# Designing a minibinder against a bacterial GIY-YIG domain-containing protein

The target is a bacterial GIY-YIG domain-containing protein.

Target sequence: MAGPNSITSFHYVYVLVSGDGKHRYVGTTQNLEQRLKKHNSGGVPHTSRHVPWTIETATAFRAKSKALAFEKYLKSGSGREFARRHF

Starting binder: MKKPYTVIVTAGEEVLNIYNIEAKNEKELEEKAEKLKKISKAQLSKVNKDVYFSGIDKLEYEIEQ

In silico complex, binder last:
């Protein structure tokens, strides 16, 4: 039968911010807590230099395709400028 | 003195935008939350012209402390 995530399953697009506020990282996951712990444990090479990280924003989508579109927008020039200005 | 808050802006049952902000008083908090609602709508509208979010015309927000 269905597994532990059968009731609700969200695809998260998250923005991490470093403790000094100078660095941001955009990623996706189905488990925010697990992914944040991996970043902060140094298990993600691209982010290990600026630990610790906190989640500045997170957006939950039921549809994976919409989550991926949102991630692409956030990583675009206009998406990055919008996020930098407002977050 | 500024205090941290979490603002959750929802677009129907499809999307939850979660923002961590600081505000020094209730008036500033409400101003920021209303701005975040408008920002959420603008941001979702710019994602992709072929992607539609149900509830984009009826955004709501909640504030947690």
């Amino acid at each position: 039968m269905a597994g532990p995530n059968s009731i609700t399953s969200f695809h998260y697009v998250y923005v991490l911010v470093s403790g000094d506020g100078k660095h941001r990282y955009v990623g996706t996951t189905q488990n925010l807590e697990q992914r944040l712990k991996k970043h902060n444990s140094g298990g993600v090479p691209h982010t290990s230099r600026h630990v610790p990280w906190t989640i500045e924003t997170a957006t939950a989508f039921r549809a994976k395709s919409k989550a991926l579109a949102f991630e692409k927008y956030l990583k675009s020039g206009s998406g990055r400028e919008f996020a930098r200005r407002h977050f | 003195m500024k205090k941290p808050y979490t603002v959750i802006v929802t677009a129907g049952e499809e999307v939850l935008n979660i923002y961590n902000i600081e505000a020094k008083n209730e008036k500033e908090l409400e101003e920021k939350a209303e701005k975040l609602k408008k920002i959420s709508k603008a941001q979702l509208s710019k994602v992709n012209k072929d992607v539609y979010f149900s509830g984009i015309d009826k955004l709501e927000y909640e504030i947690e402390q």

All structures and binding changes here come from computation on predicted interfaces, and none is measured.

## The binder's strand 2, helix 1 and nearby loops

The first design puts tryptophan in place of the binder's loop residue Glu13 and lysine in place of Glu14 on strand 2. Our calculations indicate that the pair disfavors complex formation. Originally, the Glu13 backbone hydrogen bonds to target Arg62, and Glu14 forms a salt bridge with target Lys66. The mutant cannot be placed reliably. Setting lysine against lysine is a plausible cause, though the tryptophan may contribute.

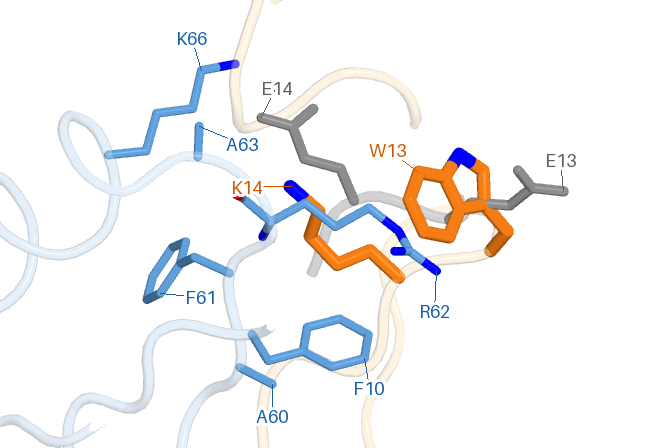
Trp13 and Lys14 overlaid on the earlier pose near target Arg62 and Lys66, with old side chains gray, new ones orange and target residues blue. Only one of the repeated predictions is pictured each time, with dashes for its possible hydrogen bonds; some don't hold up in repeat predictions, and the text doesn't count them.

With glutamate in place of Leu36 on helix 1, predicted binding appears diminished. Leu36 only grazes target Phe87, so that contact hardly explains why the mutant lacks a dependable pose. Perhaps a charge is unwelcome beside the ring, or the leucine supports the binder's own fold.

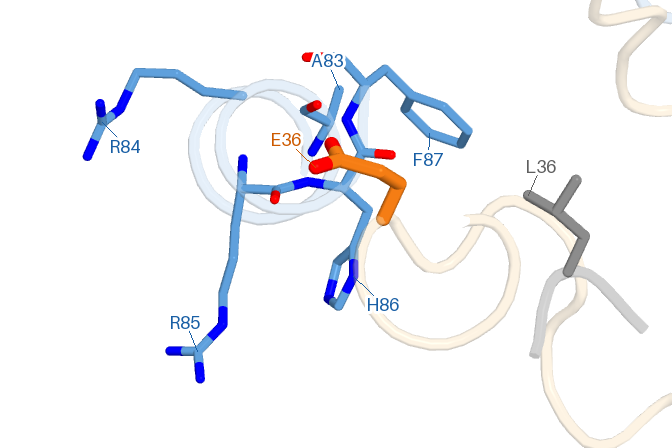
Glutamate in place of Leu36, overlaid on the earlier pose near target His86 and Phe87.

Predicted binding with aspartate in place of the loop residue Phe53: reduced, tentatively. Phe53 rests against target Phe61 and Lys66, and no convincing complex emerges without it. Aspartate could in principle pair with the lysine, but covering this patch with a ring seems to matter more.

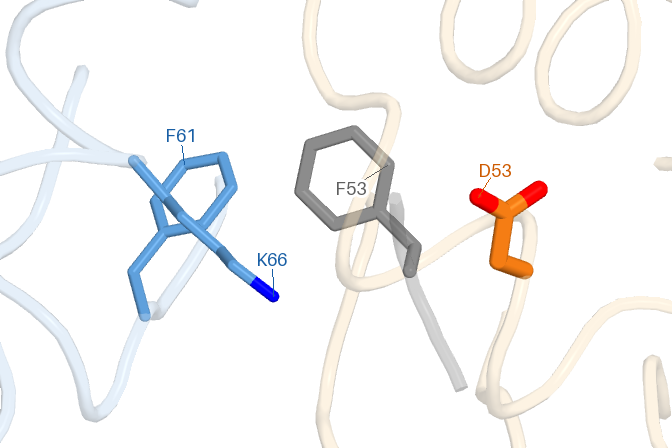
Aspartate in place of Phe53, overlaid on the earlier pose beside target Phe61 and Lys66.

Consider tyrosine in place of Lys46 on helix 1, which tends to worsen modelled binding. Lys46 lies against target Tyr73, while the mutant's placement is uncertain. A flexible, positively charged chain may suit that ring better than another aromatic does.

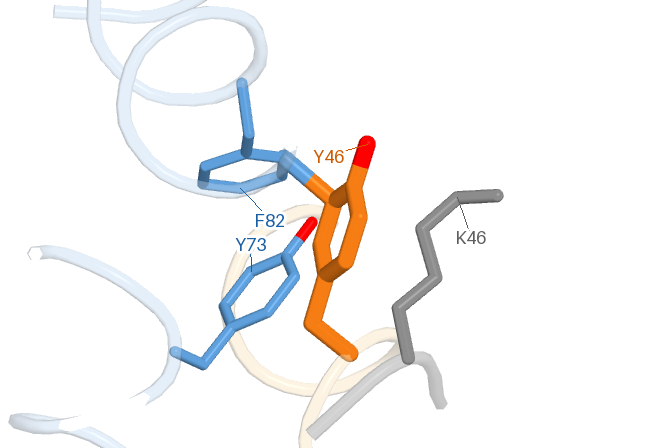
Tyrosine in place of Lys46, with target Tyr73 and Phe82.

On strand 2, phenylalanine in place of Tyr19 and histidine in place of Asn20 are calculated to disfavor the complex. Tyr19 contacts target Thr57 and Phe87, while Asn20 hydrogen bonds to the backbone of target Ile55 and pairs with target Glu56 through its main chain. With no trustworthy mutant pose, the loss of the hydroxyl cannot be separated from that of the amide.

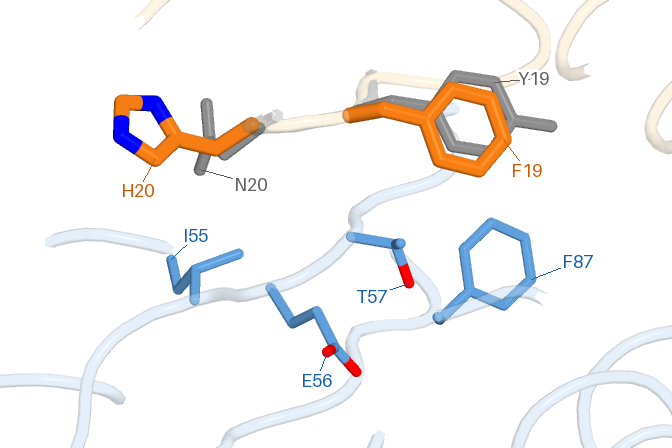
Phe19 and His20 overlaid on the earlier pose, with target Ile55, Glu56, Thr57 and Phe87.

With tryptophan in place of both Lys46 and Val51, computed binding appears weaker. These helix residues normally meet target Tyr73 and Lys66, respectively. The mutant finds no clear docking position, possibly because two large rings crowd the helix face.

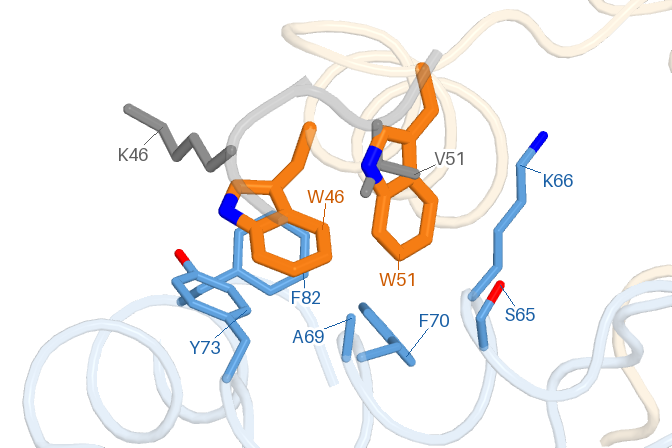
Tryptophan in place of Lys46 and Val51, near target Lys66, Phe70 and Tyr73.

Expected binding with valine in place of Ile18 and lysine in place of Asn20: tentatively lower. Ile18 both pairs backbones with target Ala58 and packs against it. The new complex is too uncertain to inspect, but shortening this side chain and removing the Asn20 amide could loosen the strand's end. The starting sequence remains the working design.

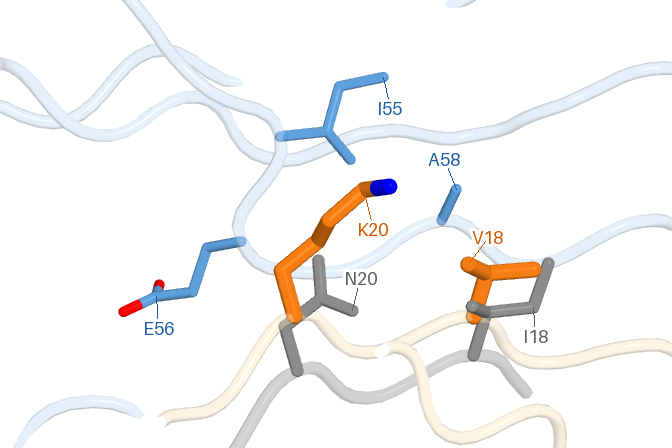
The new Val18 and Lys20, with target Ile55, Glu56 and Ala58.

## The strand opposite target Thr59 and Phe61

Take leucine in place of Asn17 and glycine in place of the loop residue Tyr52, which together greatly improve predicted binding. Asn17's hydrogen bond to target Thr59 gives way to leucine packing. Gly52 keeps the backbone hydrogen bond to target Lys66, and binder Val47 loses contact with target Ala69. Burying leucine probably costs less than stripping water from an amide, although the glycine may share the credit. Both mutations enter the working design.

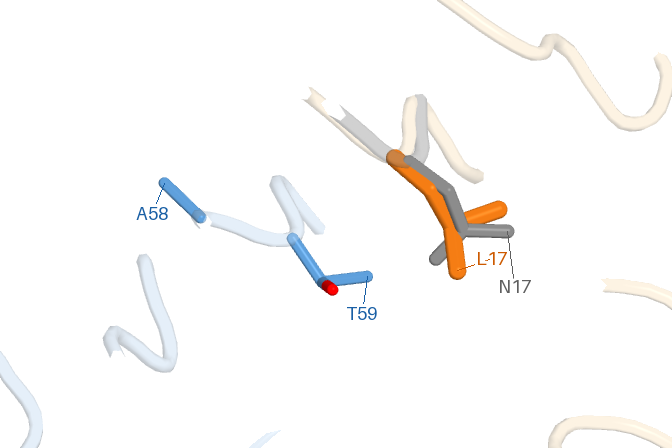
Leucine in place of Asn17, beside target Ala58 and Thr59.

Our calculations indicate that methionine in place of Val15, with threonine in place of Leu17, disfavors binding. Met15 keeps the contact with target Phe61 and also reaches target Thr59, to which Thr17 now hydrogen bonds. Some packing is gained elsewhere, but binder Leu16 loses its packing against target Phe10, as does binder Ile18 against target Ala58. Either bulk at 15 or polarity at 17 could be responsible.

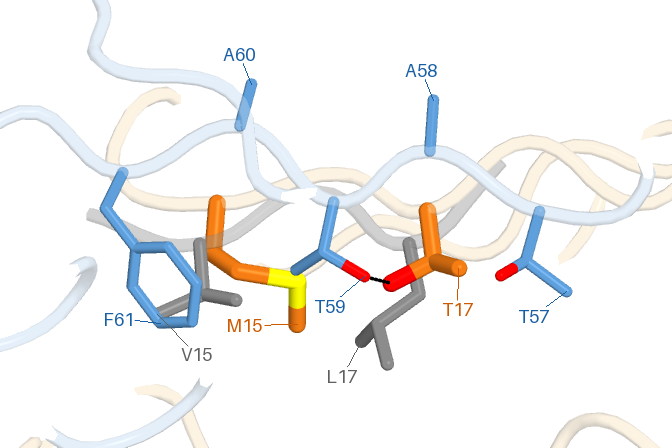
The new Met15 and Thr17, with target Thr59 and Phe61.

With glutamate alone in place of Leu17, modelled binding appears diminished. Glu17 still packs against target Thr59 and adds a hydrogen bond to it. Asparagine, threonine and glutamate all make such a bond, and all occur in designs that trail the leucine version. The likely lesson is that the bond does not repay the cost of burying a polar group here.

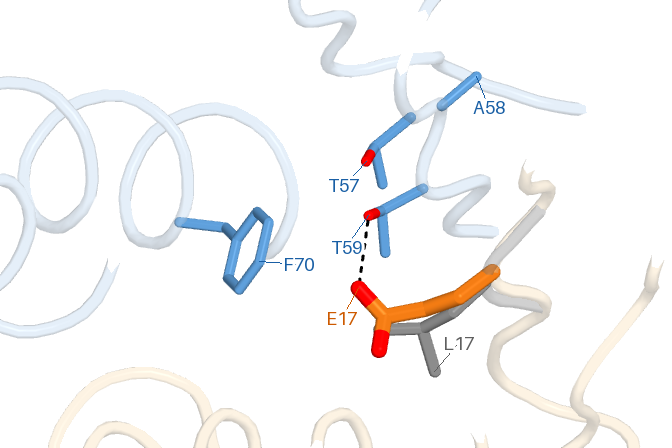
Glutamate in place of Leu17, near target Thr59 and Phe70.

Predicted binding with alanine in place of Val15 and isoleucine in place of Glu64: improved, tentatively. Ala15 still touches target Phe61. On the binder's helix, Leu44 now reaches target Phe61 and Phe70, and Gln43 reaches target Tyr73, although Asn20 loses its bond to target Ile55. A smaller residue at 15 may let the helix settle onto the aromatic surface. Position 64, on strand 3, makes no lasting target contact in either form, but could act indirectly. Both mutations are carried forward.

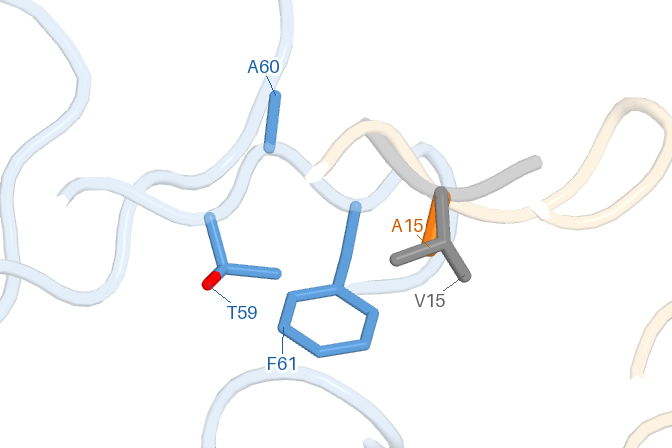
Alanine in place of Val15, with target Thr59, Ala60 and Phe61.

Consider leucine in place of Ala15 plus tyrosine in place of Lys46, which sharply worsens computed binding. Leu15 still meets target Phe61, and Tyr46 keeps target Tyr73 while adding a hydrogen bond to target Ser78. Binder Asn20 regains hydrogen bonds too, but Leu44 loses both target Phe61 and Phe70. That fits the idea that bulk at 15 holds the helix away, though Tyr46 is also unfavorable alone in the starting binder.

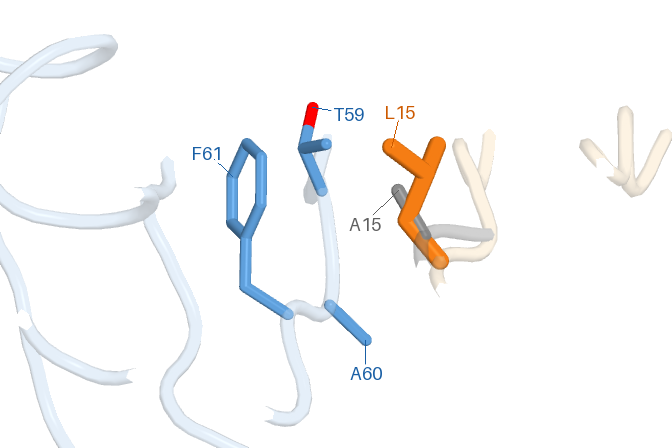
Leucine in place of Ala15, with target Thr59, Ala60 and Phe61.

## The helix face and the start of strand 2

Glutamate in place of Asp50 on helix 1 is calculated to be about neutral toward complex formation. Asp50 has no persistent partner, and the longer Glu50 merely brushes target Ala69. Binder Val47 regains contact with that alanine without evident benefit, so the working design keeps Asp50.

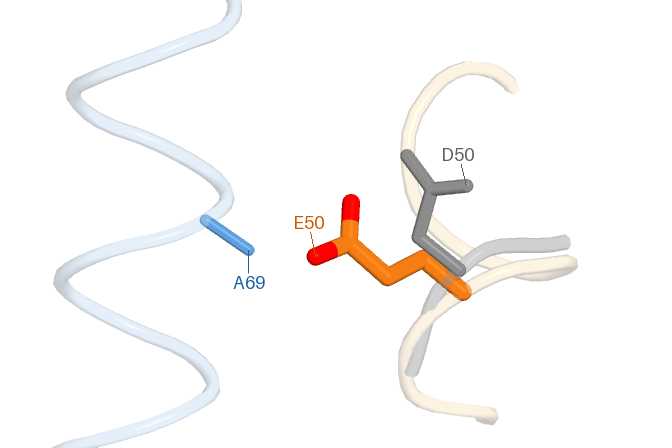
Glutamate in place of Asp50, near target Ala69.

With isoleucine in place of Leu16, predicted binding appears unaffected. Both isomers touch target Phe10 and pair backbones with target Ala60. Packing against that alanine is lost, while binder Asn20 recovers its bond to target Ile55. Either hydrophobic side chain seems adequate, and Leu16 stays.

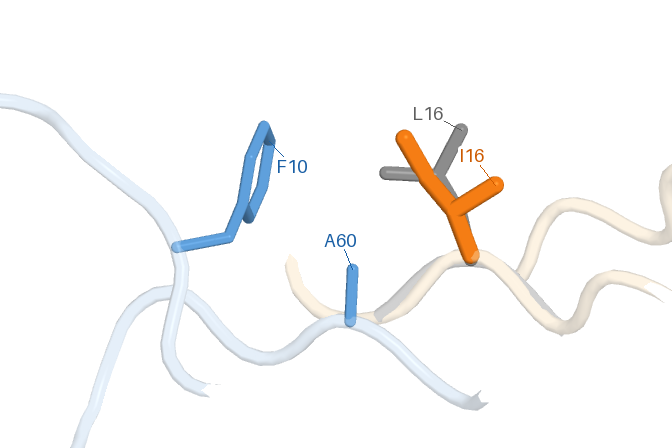
Isoleucine in place of Leu16, with target Phe10 and Ala60.

Expected binding with aspartate in place of Glu13: unchanged, tentatively. This loop residue hydrogen bonds to target Arg62 through its backbone in both versions, so a shorter side chain of the same charge presumably matters little. Glu13 is retained.

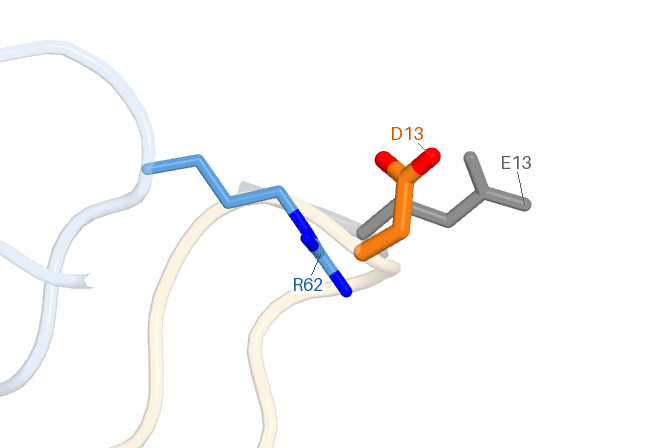
Aspartate in place of Glu13, beside target Arg62.

Take leucine in place of Glu13 and histidine in place of Gln43, which make modelled binding much worse. Leu13 preserves the backbone bond to target Arg62. His43 keeps the glutamine's contacts with target Phe70, Tyr73 and Phe82, adding a hydrogen bond to that tyrosine and packing against target Ala83. However, binder Ile39 loses target Phe87, and binder Leu44 loses target Phe61 and Phe70. The rigid ring may gain local contacts at its neighbors' expense, but removing a negative charge near target Arg62 could also hurt.

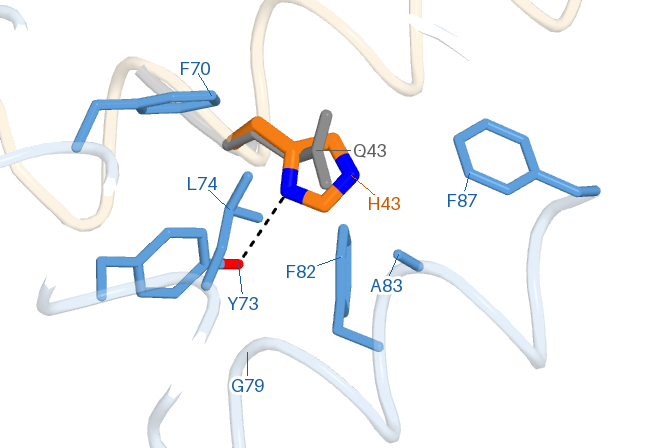
Histidine in place of Gln43, among target Phe70, Tyr73, Phe82 and Ala83.

## Strand and helix around target Phe70

Our calculations indicate that proline in place of Leu16, with phenylalanine in place of Leu17, strongly disfavors the complex. In the working design, Leu16 pairs with the backbone of target Ala60 and Leu17 lies on target Thr59. The mutant has no credible bound arrangement. Proline lacks an amide hydrogen and fits strands poorly, so it could disrupt that pairing.

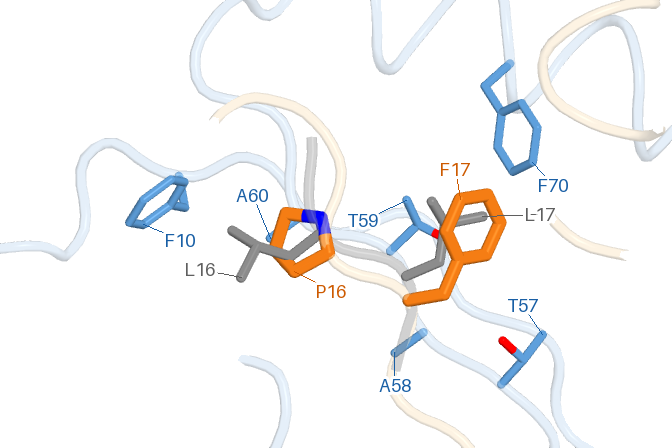
The new Pro16 and Phe17, with target Phe10, Thr59, Ala60 and Phe70.

With phenylalanine alone in place of Leu17, predicted binding appears enhanced. The ring keeps the contact with target Thr59 and extends to target Phe70, apparently tying the strand into the aromatic patch that the helix covers. Phe17 joins the working design, and the result points to proline as the problem in the previous pair.

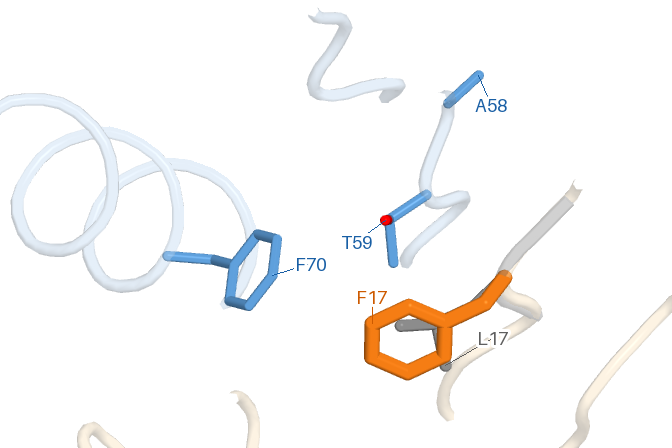
Phenylalanine in place of Leu17, with target Ala58, Thr59 and Phe70.

Computed binding with asparagine in place of Tyr19 and alanine in place of Gln43: reduced, tentatively. Where Tyr19 covers target Thr57 and Phe87, Asn19 only skims the threonine. Ala43 retains target Phe70 and Phe82 but no longer reaches target Tyr73. Both mutations remove packing against an aromatic residue, so either may account for the drop, and neither is kept.

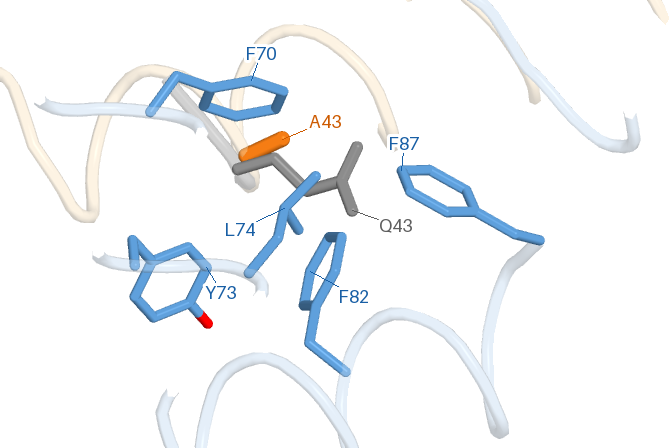
Alanine in place of Gln43, with target Phe70, Tyr73 and Phe82.

## The interface as a whole

The best design overall has alanine in place of Val15, phenylalanine in place of Asn17, glycine in place of Tyr52 and isoleucine in place of Glu64. Its interface is modelled with confidence, and it is predicted to bind far better than the starting binder.

Final binder: MKKPYTVIVTAGEEALFIYNIEAKNEKELEEKAEKLKKISKAQLSKVNKDVGFSGIDKLEYEIIQ

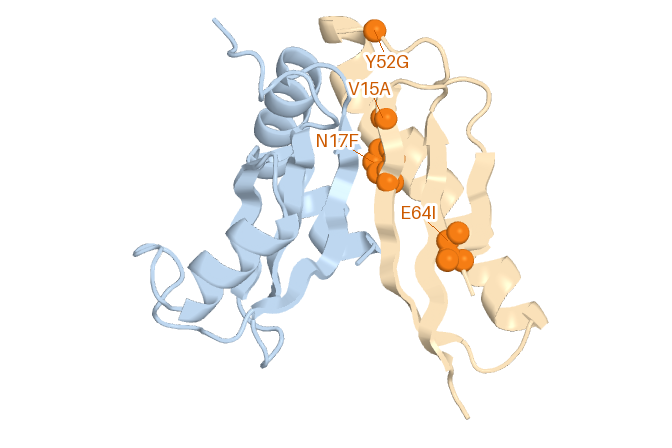
The final complex, with the target pale blue, the binder pale orange and side chains that differ from the start as orange spheres.

The predictions favor a binder that pairs a strand with the target's backbone and lays a helix across its aromatic residues. Binder positions 14, 16 and 18 make the backbone bonds to target Arg62, Ala60 and Ala58, respectively. Along that strand, the best-supported preference is a large nonpolar side chain at 17, where phenylalanine spans target Thr59 and Phe70. Leucine or isoleucine serves at 16. Paired mutations also suggest keeping 15 small, 14 acidic opposite target Lys66, and tyrosine at 19.

On the helix side, binder Ile39, Ala42, Gln43, Leu44 and Val47 cover a surface built from target Phe61, Phe70, Tyr73, Phe82 and Phe87. The favored designs keep this face mostly aliphatic, with glutamine at 43, lysine at 46 beside target Tyr73, and phenylalanine at 53 in the following loop.

The predictions argue against proline in the paired strand, polar residues at 17, acids at 36 or 53, and aromatic rings at 46. An extra hydrogen bond is no reason in itself to keep a mutation, since several designs gain one and still fare worse, especially when binder Leu44 loses its contact with target Phe61 and Phe70.